# A nanobody against a helical face of an outer membrane efflux protein

An arginine juts from one helix of the target, with a hydrophobic patch on one side and an aspartate on the other. The target is an outer membrane efflux protein from Gammaproteobacteria, possibly a single domain of it, and the binder is a nanobody. All structures and effects described here come from computation, not experiment.

Target sequence: MLALEESENAFSDYDKRQQRLVSLMRQSDASRSAARLASVQYREGTADFLVLLDAERERLAAEDSQAQAEIELYRGIVAIYKALGGGWQPQA

Starting nanobody: QVQLVESGGALVQPGGSLRLSCAASGFPGPIWYIRWYRQAPGKEREWVAGMERDETDASYEDSVKGRFTISRDDARNTVYLQMNSLKPEDTAVYYCNVYRSKQYWGQGTQVTVSS

A model of the two together, with the target as the first chain:
């Protein structure tokens, strides 16, 4: 019983980590696009350096958050493995 | 076997339209995140559009907003990119990317916009 609950909780946590990673992937995509636009505008003289710097900082923060979420997703896989491998047959 | 196969790339004139398809097979369930990327010769691969699972939300790179539309047909397990008002700078190999537990890439389809 406890091993089954542990497995169900591990799969549920993994699902939540996947949803979070997808949200952060979308944010990284958008921030990279915005940084590229800011870079073009800076080279063309239609945006100043501080606009470019802010866009680049936002991109790096989003990419860092995504990388951390990828690590947490990996830890979620390990947790499923441990729940399945640590699931010796309980005596009812 | 997970497979992504892009199709629909062609040579078109500026102002023309194309619809790219990405046929997905071998996935055990719903696709969580679908993206299109493109890579022009000598450039890095760049994100173009993305769409999450079971969402009408789509996000687009600024230079394609209002011209490109990402969509999906879950019954056919296929992802589309409708490209309107095409410009020479849209010339690239377009790649489908699908996230389901990890990222999967197609082999790409060539789009050329030239007079």
């Amino acid at each position: 019983m406890l091993a089954l609950e542990e497995s169900e909780n591990a799969f549920s946590d993994y699902d939540k980590r996947q949803q979070r990673l997808v949200s952060l992937m979308r944010q990284s995509d958008a921030s990279r696009s915005a940084a590229r636009l800011a870079s073009v505008q800076y080279r063309e003289g239609t945006a100043d350096f501080l606009v470019l710097l802010d866009a680049e900082r936002e991109r790096l923060a989003a990419e860092d958050s995504q990388a951390q979420a990828e690590i947490e997703l990996y830890r979620g896989i390990v947790a499923i493995y441990k729940a399945l491998g640590g699931g010796w047959q309980p005596q009812a | 076997q997970v497979q992504l196969v892009e199709s629909g790339g062609a040579l078109v004139q500026p102002g023309g339209s194309l619809r790219l398809s990405c046929a997905a097979s071998g996935f055990p369930g719903p696709i969580w995140y679908i993206r299109w990327y493109r890579q022009a010769p000598g450039k890095e691969r760049e994100w173009v559009a993305g769409m999450e699972r079971d969402e009408t939300d789509a996000s687009y790179e600024d230079s394609v907003k209002g011209r490109f539309t990402i969509s999906r047909d879950d019954a056919r397990n296929t992802v589309y990119l409708q490209m309107n008002s095409l410009k020479p700078e849209d010339t690239a190999v377009y790649y489908c990317n699908v996230y389901r537990s990890k990222q999967y890439w197609g082999q790409g389809t060539q789009v050329t916009v030239s007079s």

Numbering runs sequentially along each chain, without an antibody scheme. Replacements are always in the nanobody, and the residues they contact are the target's. Each candidate is compared with the parent, the best design so far, and is discarded unless it improves on it.

## CDR2 beside the target's R26

The first candidate combines E52→P and R100→S. In CDR2, E52 rests against the target's V22 and forms a salt bridge with R26, while R100 in CDR3 has no lasting contact. The pair is predicted to be advantageous and is carried forward. P52 still lies against R26, and S100 stays clear of the target. The lost salt bridge may be affordable because the nanobody's D57 now pairs with R26, but the contacts do not explain the gain.

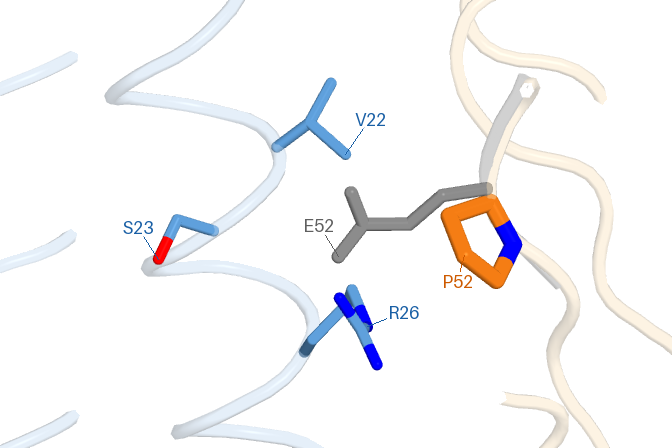
E52→P near the target's V22 and R26, with the old side chain gray, the new one orange and target residues blue. Throughout, dashed lines are the polar contacts of just the one model drawn; the description keeps to bonds found in a majority of the models.

## CDR1 and CDR3 along the central helix

Y33→N and Y99→F alter two tyrosines. Y33 in CDR1 covers the target's V22, M25 and R26 and hydrogen-bonds to D29; Y99 in CDR3 covers L21, V22 and M25. The prediction is severely damaging, with no reliable binding mode. Phenylalanine keeps its ring, so the much smaller asparagine is the likelier, though unproven, culprit.

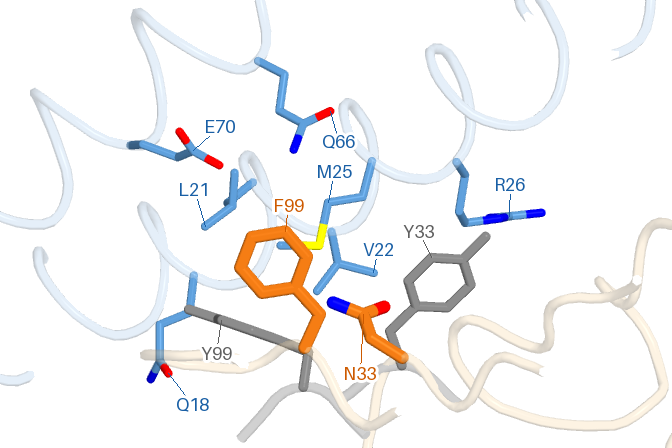
Y33→N and Y99→F beside the target's L21, V22, M25 and R26.

The same tyrosines, flanking the target's M25, become Y33→W and Y99→E. This is predicted to be very damaging, and the nanobody finds no settled position. Tryptophan lacks the hydroxyl that can reach D29, and glutamate plausibly suits the hydrophobic patch poorly.

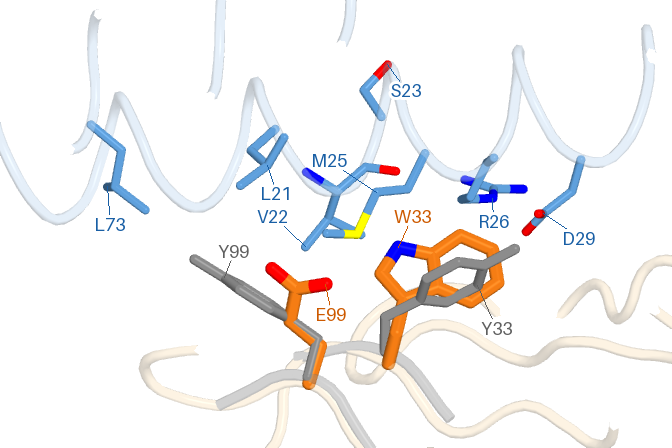
Y33→W and Y99→E around the target's L21, M25 and D29.

R35→N and D57→H replace charged residues: R35 in CDR1 pairs with the target's D29, and D57 in CDR2 holds R26 through both its charge and its backbone. Together they are predicted to be highly damaging. No dependable complex emerges, probably because neither new side chain can reproduce its predecessor's salt bridge.

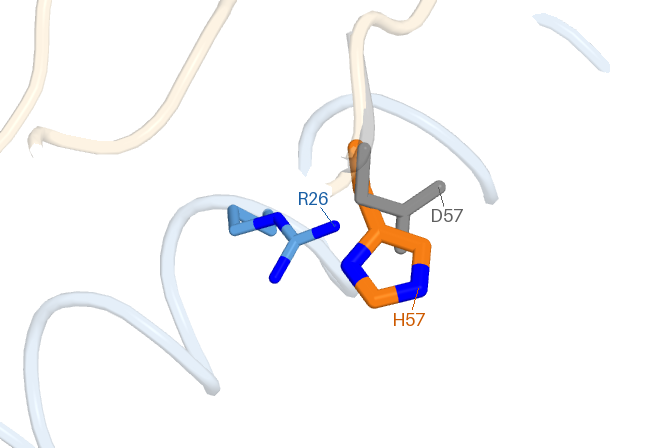
D57→H beside the target's R26.

Next come W32→N, Y33→E, S100→H and Q103→V. W32 leans on the target's D15, Q18 and Q19, Y33 spans V22 to D29, Q103 touches M25, and S100 has no regular partner. A strongly damaging effect is predicted, leaving the placement uncertain. Two rings disappear, and a glutamate near the target's D29 could add repulsion.

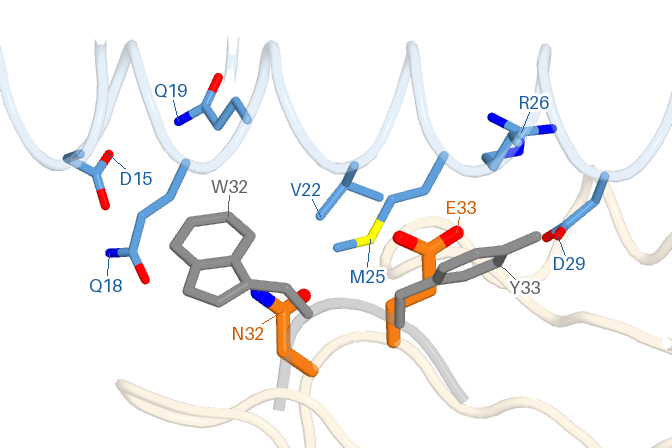
W32→N and Y33→E along the target's Q18, V22 and D29.

Another candidate joins W32→F, P52→E, Y99→H and S100→M. W32 lies by the target's Q18, P52 by R26 and Y99 by M25, while S100 is free. The set is predicted to be severely damaging and yields no credible arrangement. Restoring the original glutamate evidently does not offset the other changes, which include two smaller rings.

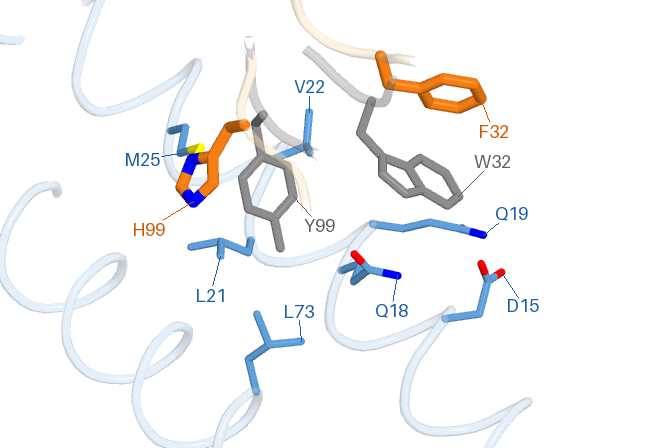
W32→F and Y99→H near the target's Q18, L21 and M25.

R35→I and P52→Q replace the partner of the target's D29 and the proline against R26. The result is predicted to be very damaging, with no trustworthy fit. Isoleucine cannot answer an aspartate's charge, which may matter more than the change at 52.

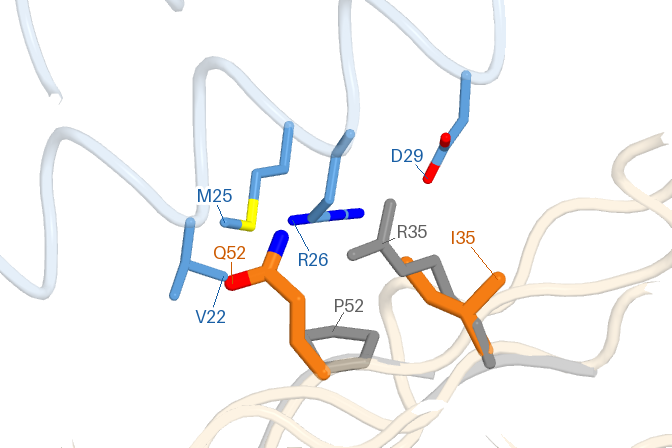
R35→I and P52→Q near the target's R26 and D29.

Y99→H and Q103→V change two CDR3 residues that both touch the target's M25. This pairing is predicted to be heavily damaging, and the docking becomes unreliable. Both side chains shrink, perhaps leaving this parent too little cover over the methionine.

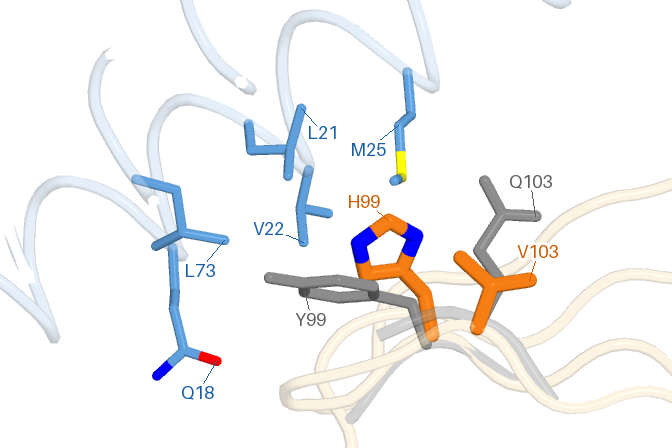
Y99→H and Q103→V beside the target's L21, V22 and M25.

Y33→H, R35→T, Y99→R and S101→D arrive together. The first three positions cover the target's helix from L21 to D29, while S101 only grazes Y14, Q18 and L73. The combination is predicted to be highly damaging. No clear binding mode survives, and with both partners of D29 changed alongside CDR3, no single cause can be picked out.

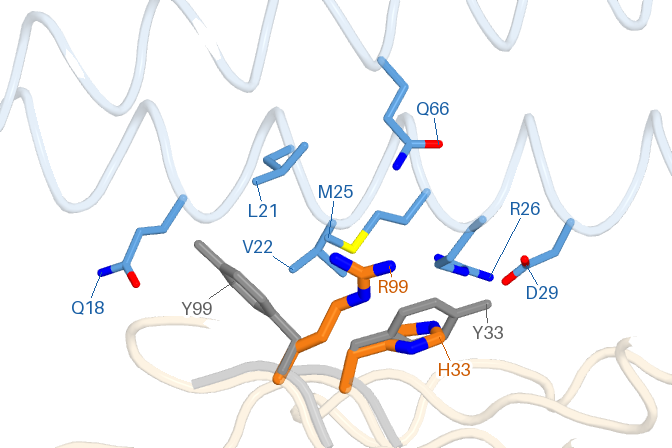
Y33→H and Y99→R around the target's M25, R26 and D29.

Y33→P and D57→G alter two residues that share the target's R26. The predicted effect is strongly damaging, without a well-defined complex. Proline and glycine offer neither ring nor charge to the arginine, and could also disturb the backbone.

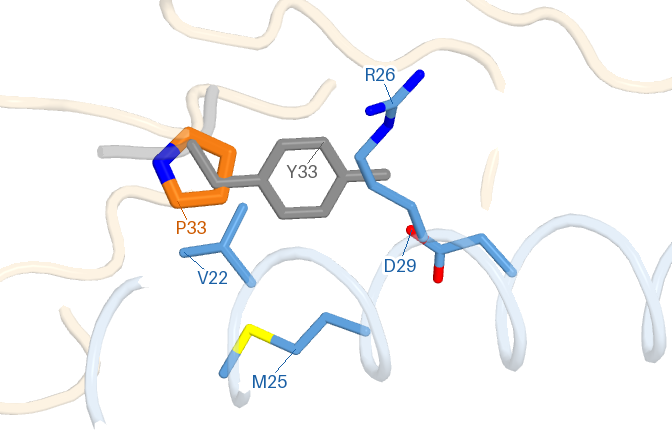
Y33→P near the target's V22, M25, R26 and D29.

## The edges of the site and the neighbouring helix

The next replacements are G29→W, W32→I, S59→F and S101→N. G29 in CDR1 and S59 in CDR2 have no stable contacts, W32 sits on the target's D15, Q18 and Q19, and S101 brushes Y14, Q18 and L73. This candidate is predicted to be greatly advantageous and becomes the parent.

The nanobody shifts. Its W29 nestles among the target's Y14, I77, I80 and Y81, hydrogen-bonding to Y81. I32 meets Q18 and V22, F59 lies across R26, D29 and A30, and N101 skims I77 and Q91. Elsewhere, Y33 presses against D29, and R35 and framework W47 gain hydrogen bonds to Q66 and D29, respectively, while Q103 leaves M25. Burying new aromatic surface at both edges probably helps, although no replacement is tested alone.

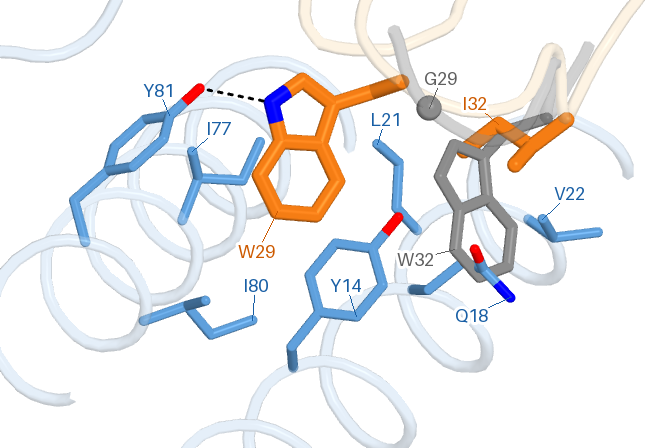
G29→W and W32→I among the target's Y14, Q18, V22, I77 and Y81.

Y99→R and K102→I follow. Y99 now lies on the target's L21, M25 and E70, and K102 just reaches A92. They are predicted to be very damaging. R99 keeps those neighbours and adds a salt bridge to E70, while I102 falls out of contact. Framework E46 reaches R36, but Y33 loses its packing on D29, R35 its bond to Q66 and W47 its contact with R32. The new charge pair seems not to repay a loosened centre.

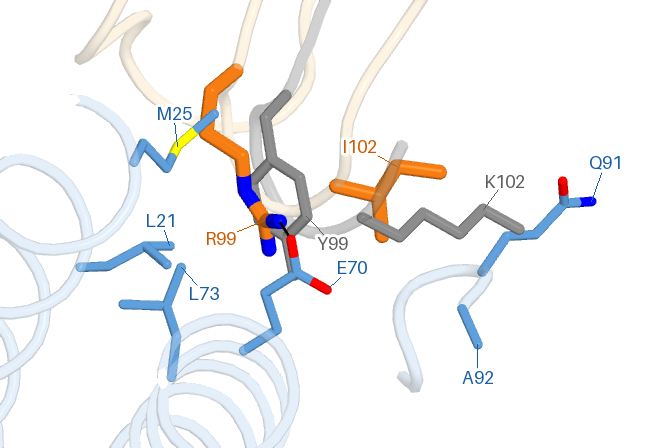
Y99→R and K102→I near the target's M25, E70 and A92.

In CDR2, P52→D and F59→N replace two residues resting on the target's R26, with F59 also covering D29 and A30. A severely damaging outcome is predicted. D52 forms no salt bridge and only grazes V22, and N59 retains just R26. The nanobody's R53 gains a salt bridge to D15, but W29 loses Y81 and Y33 stops packing on D29. Nonpolar cover here may help seat the whole nanobody.

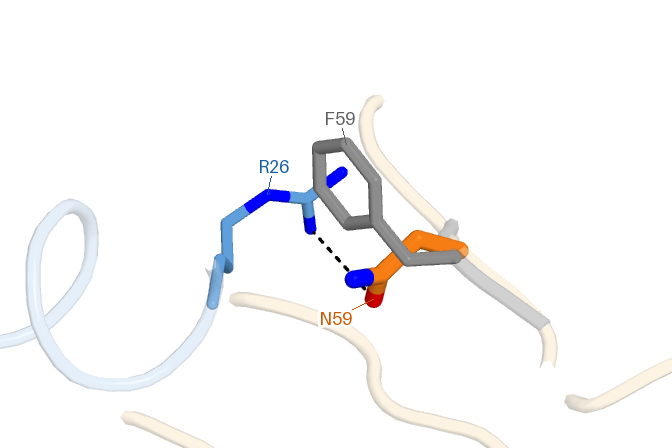
F59→N beside the target's R26.

F59→M and Y99→N exchange the ring over the target's R26, D29 and A30 and the ring over L21, M25 and E70. This is predicted to be highly damaging, and no convincing complex forms. Flexible methionine and short asparagine are probably poor substitutes for flat surfaces.

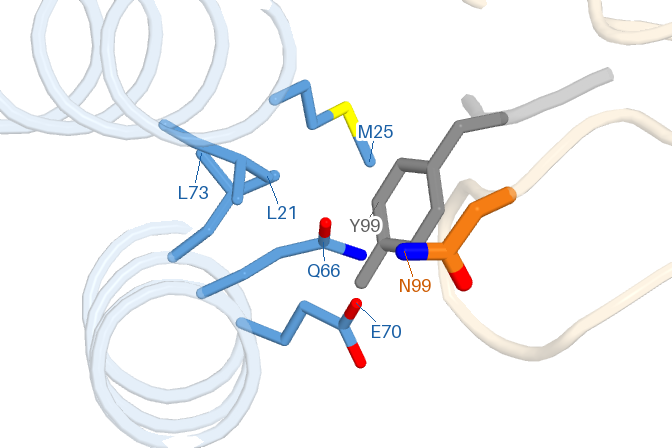
Y99→N near the target's L21, M25 and E70.

R53→A accompanies Y99→H. R53 in CDR2 has no persistent contact, whereas Y99 touches the target's L21, M25 and E70. The prediction is advantageous, and both replacements pass into the parent. H99 keeps the same neighbours, A53 touches nothing steadily, and Q103 gains a hydrogen bond to E70. A compact polar ring may suit the shifted position beside this glutamate. The earlier histidine candidates had a different parent and companions, and R53→A may also contribute.

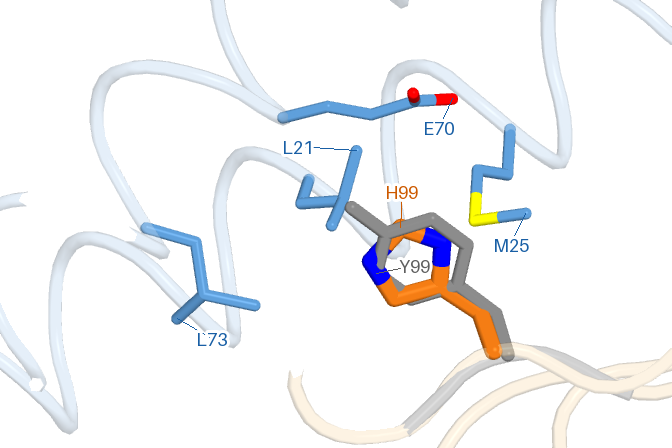
Y99→H beside the target's L21, M25, E70 and L73.

W29→I and Y33→I return to CDR1. W29 occupies the target's Y14, I77, I80 and Y81 patch, while Y33 lies along M25, R26 and D29, hydrogen-bonding to D29 and the M25 backbone. The pair is predicted to be strongly damaging, leaving no secure placement. Isoleucine is hydrophobic, but presumably cannot stand in for broad rings that also make hydrogen bonds.

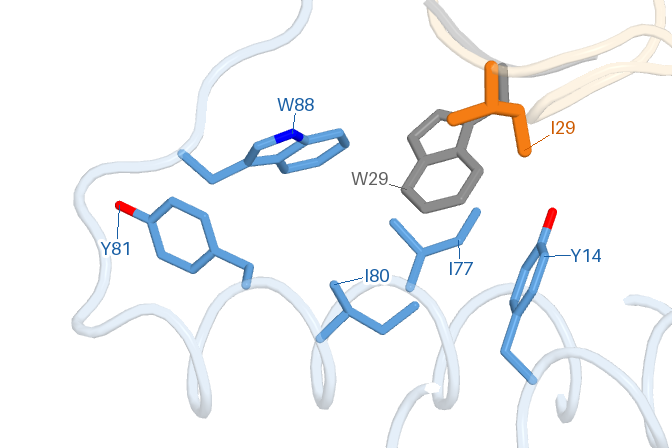
W29→I among the target's Y14, I77, I80 and Y81.

W29→F and Q103→E change the tryptophan bonded to the target's Y81 and the glutamine bonded to E70. This candidate is predicted to be damaging, though more moderately. F29 keeps Y14 and I77 but loses I80 and Y81, and E103 disengages. The smaller ring probably falls short, and the new glutamate may be repelled by E70.

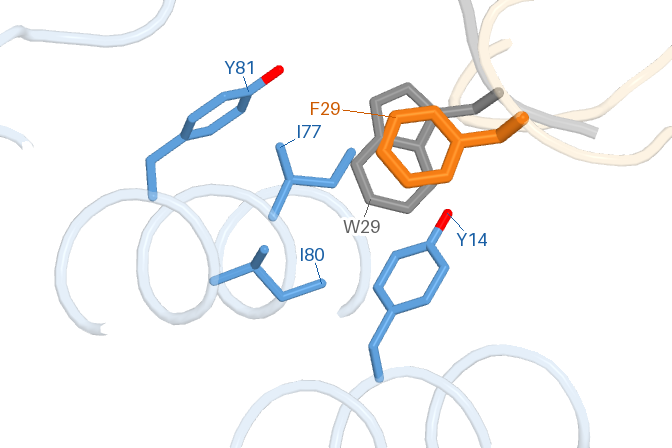
W29→F among the target's Y14, I77, I80 and Y81.

## The whole interface

The best design carries G29→W, W32→I, E52→P, R53→A, S59→F, Y99→H, R100→S and S101→N. It is predicted to be far better than the start, with a confidently modelled interface.

Final nanobody: QVQLVESGGALVQPGGSLRLSCAASGFPWPIIYIRWYRQAPGKEREWVAGMPADETDAFYEDSVKGRFTISRDDARNTVYLQMNSLKPEDTAVYYCNVHSNKQYWGQGTQVTVSS

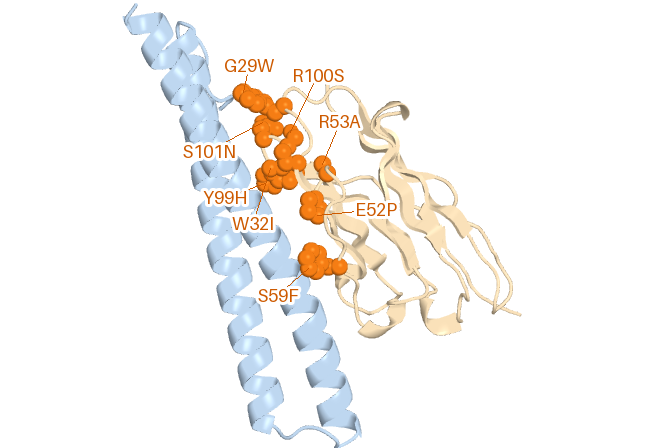
The final complex, with the target pale blue, the nanobody pale orange and side chains that differ from the start as orange spheres.

The predictions favor a centre built on the nanobody's Y33 and R35, which engage the target's M25 and D29 with support from W47. Around the target's R26, they favor an acid at 57, proline at 52 and an aromatic ring at 59. The target's Y14, I77, I80 and Y81 patch suits a large, hydrogen-bonding ring at 29, with isoleucine at 32 covering V22 nearby. By the target's L21, M25 and E70, the preferred combination is histidine at 99 and neutral glutamine at 103.

Every candidate replaces several residues, so these preferences are inferences. They argue against giving up Y33 or R35, shrinking the rings at 29 and 59, placing an acid beside the target's E70, or trading central packing for an extra salt bridge.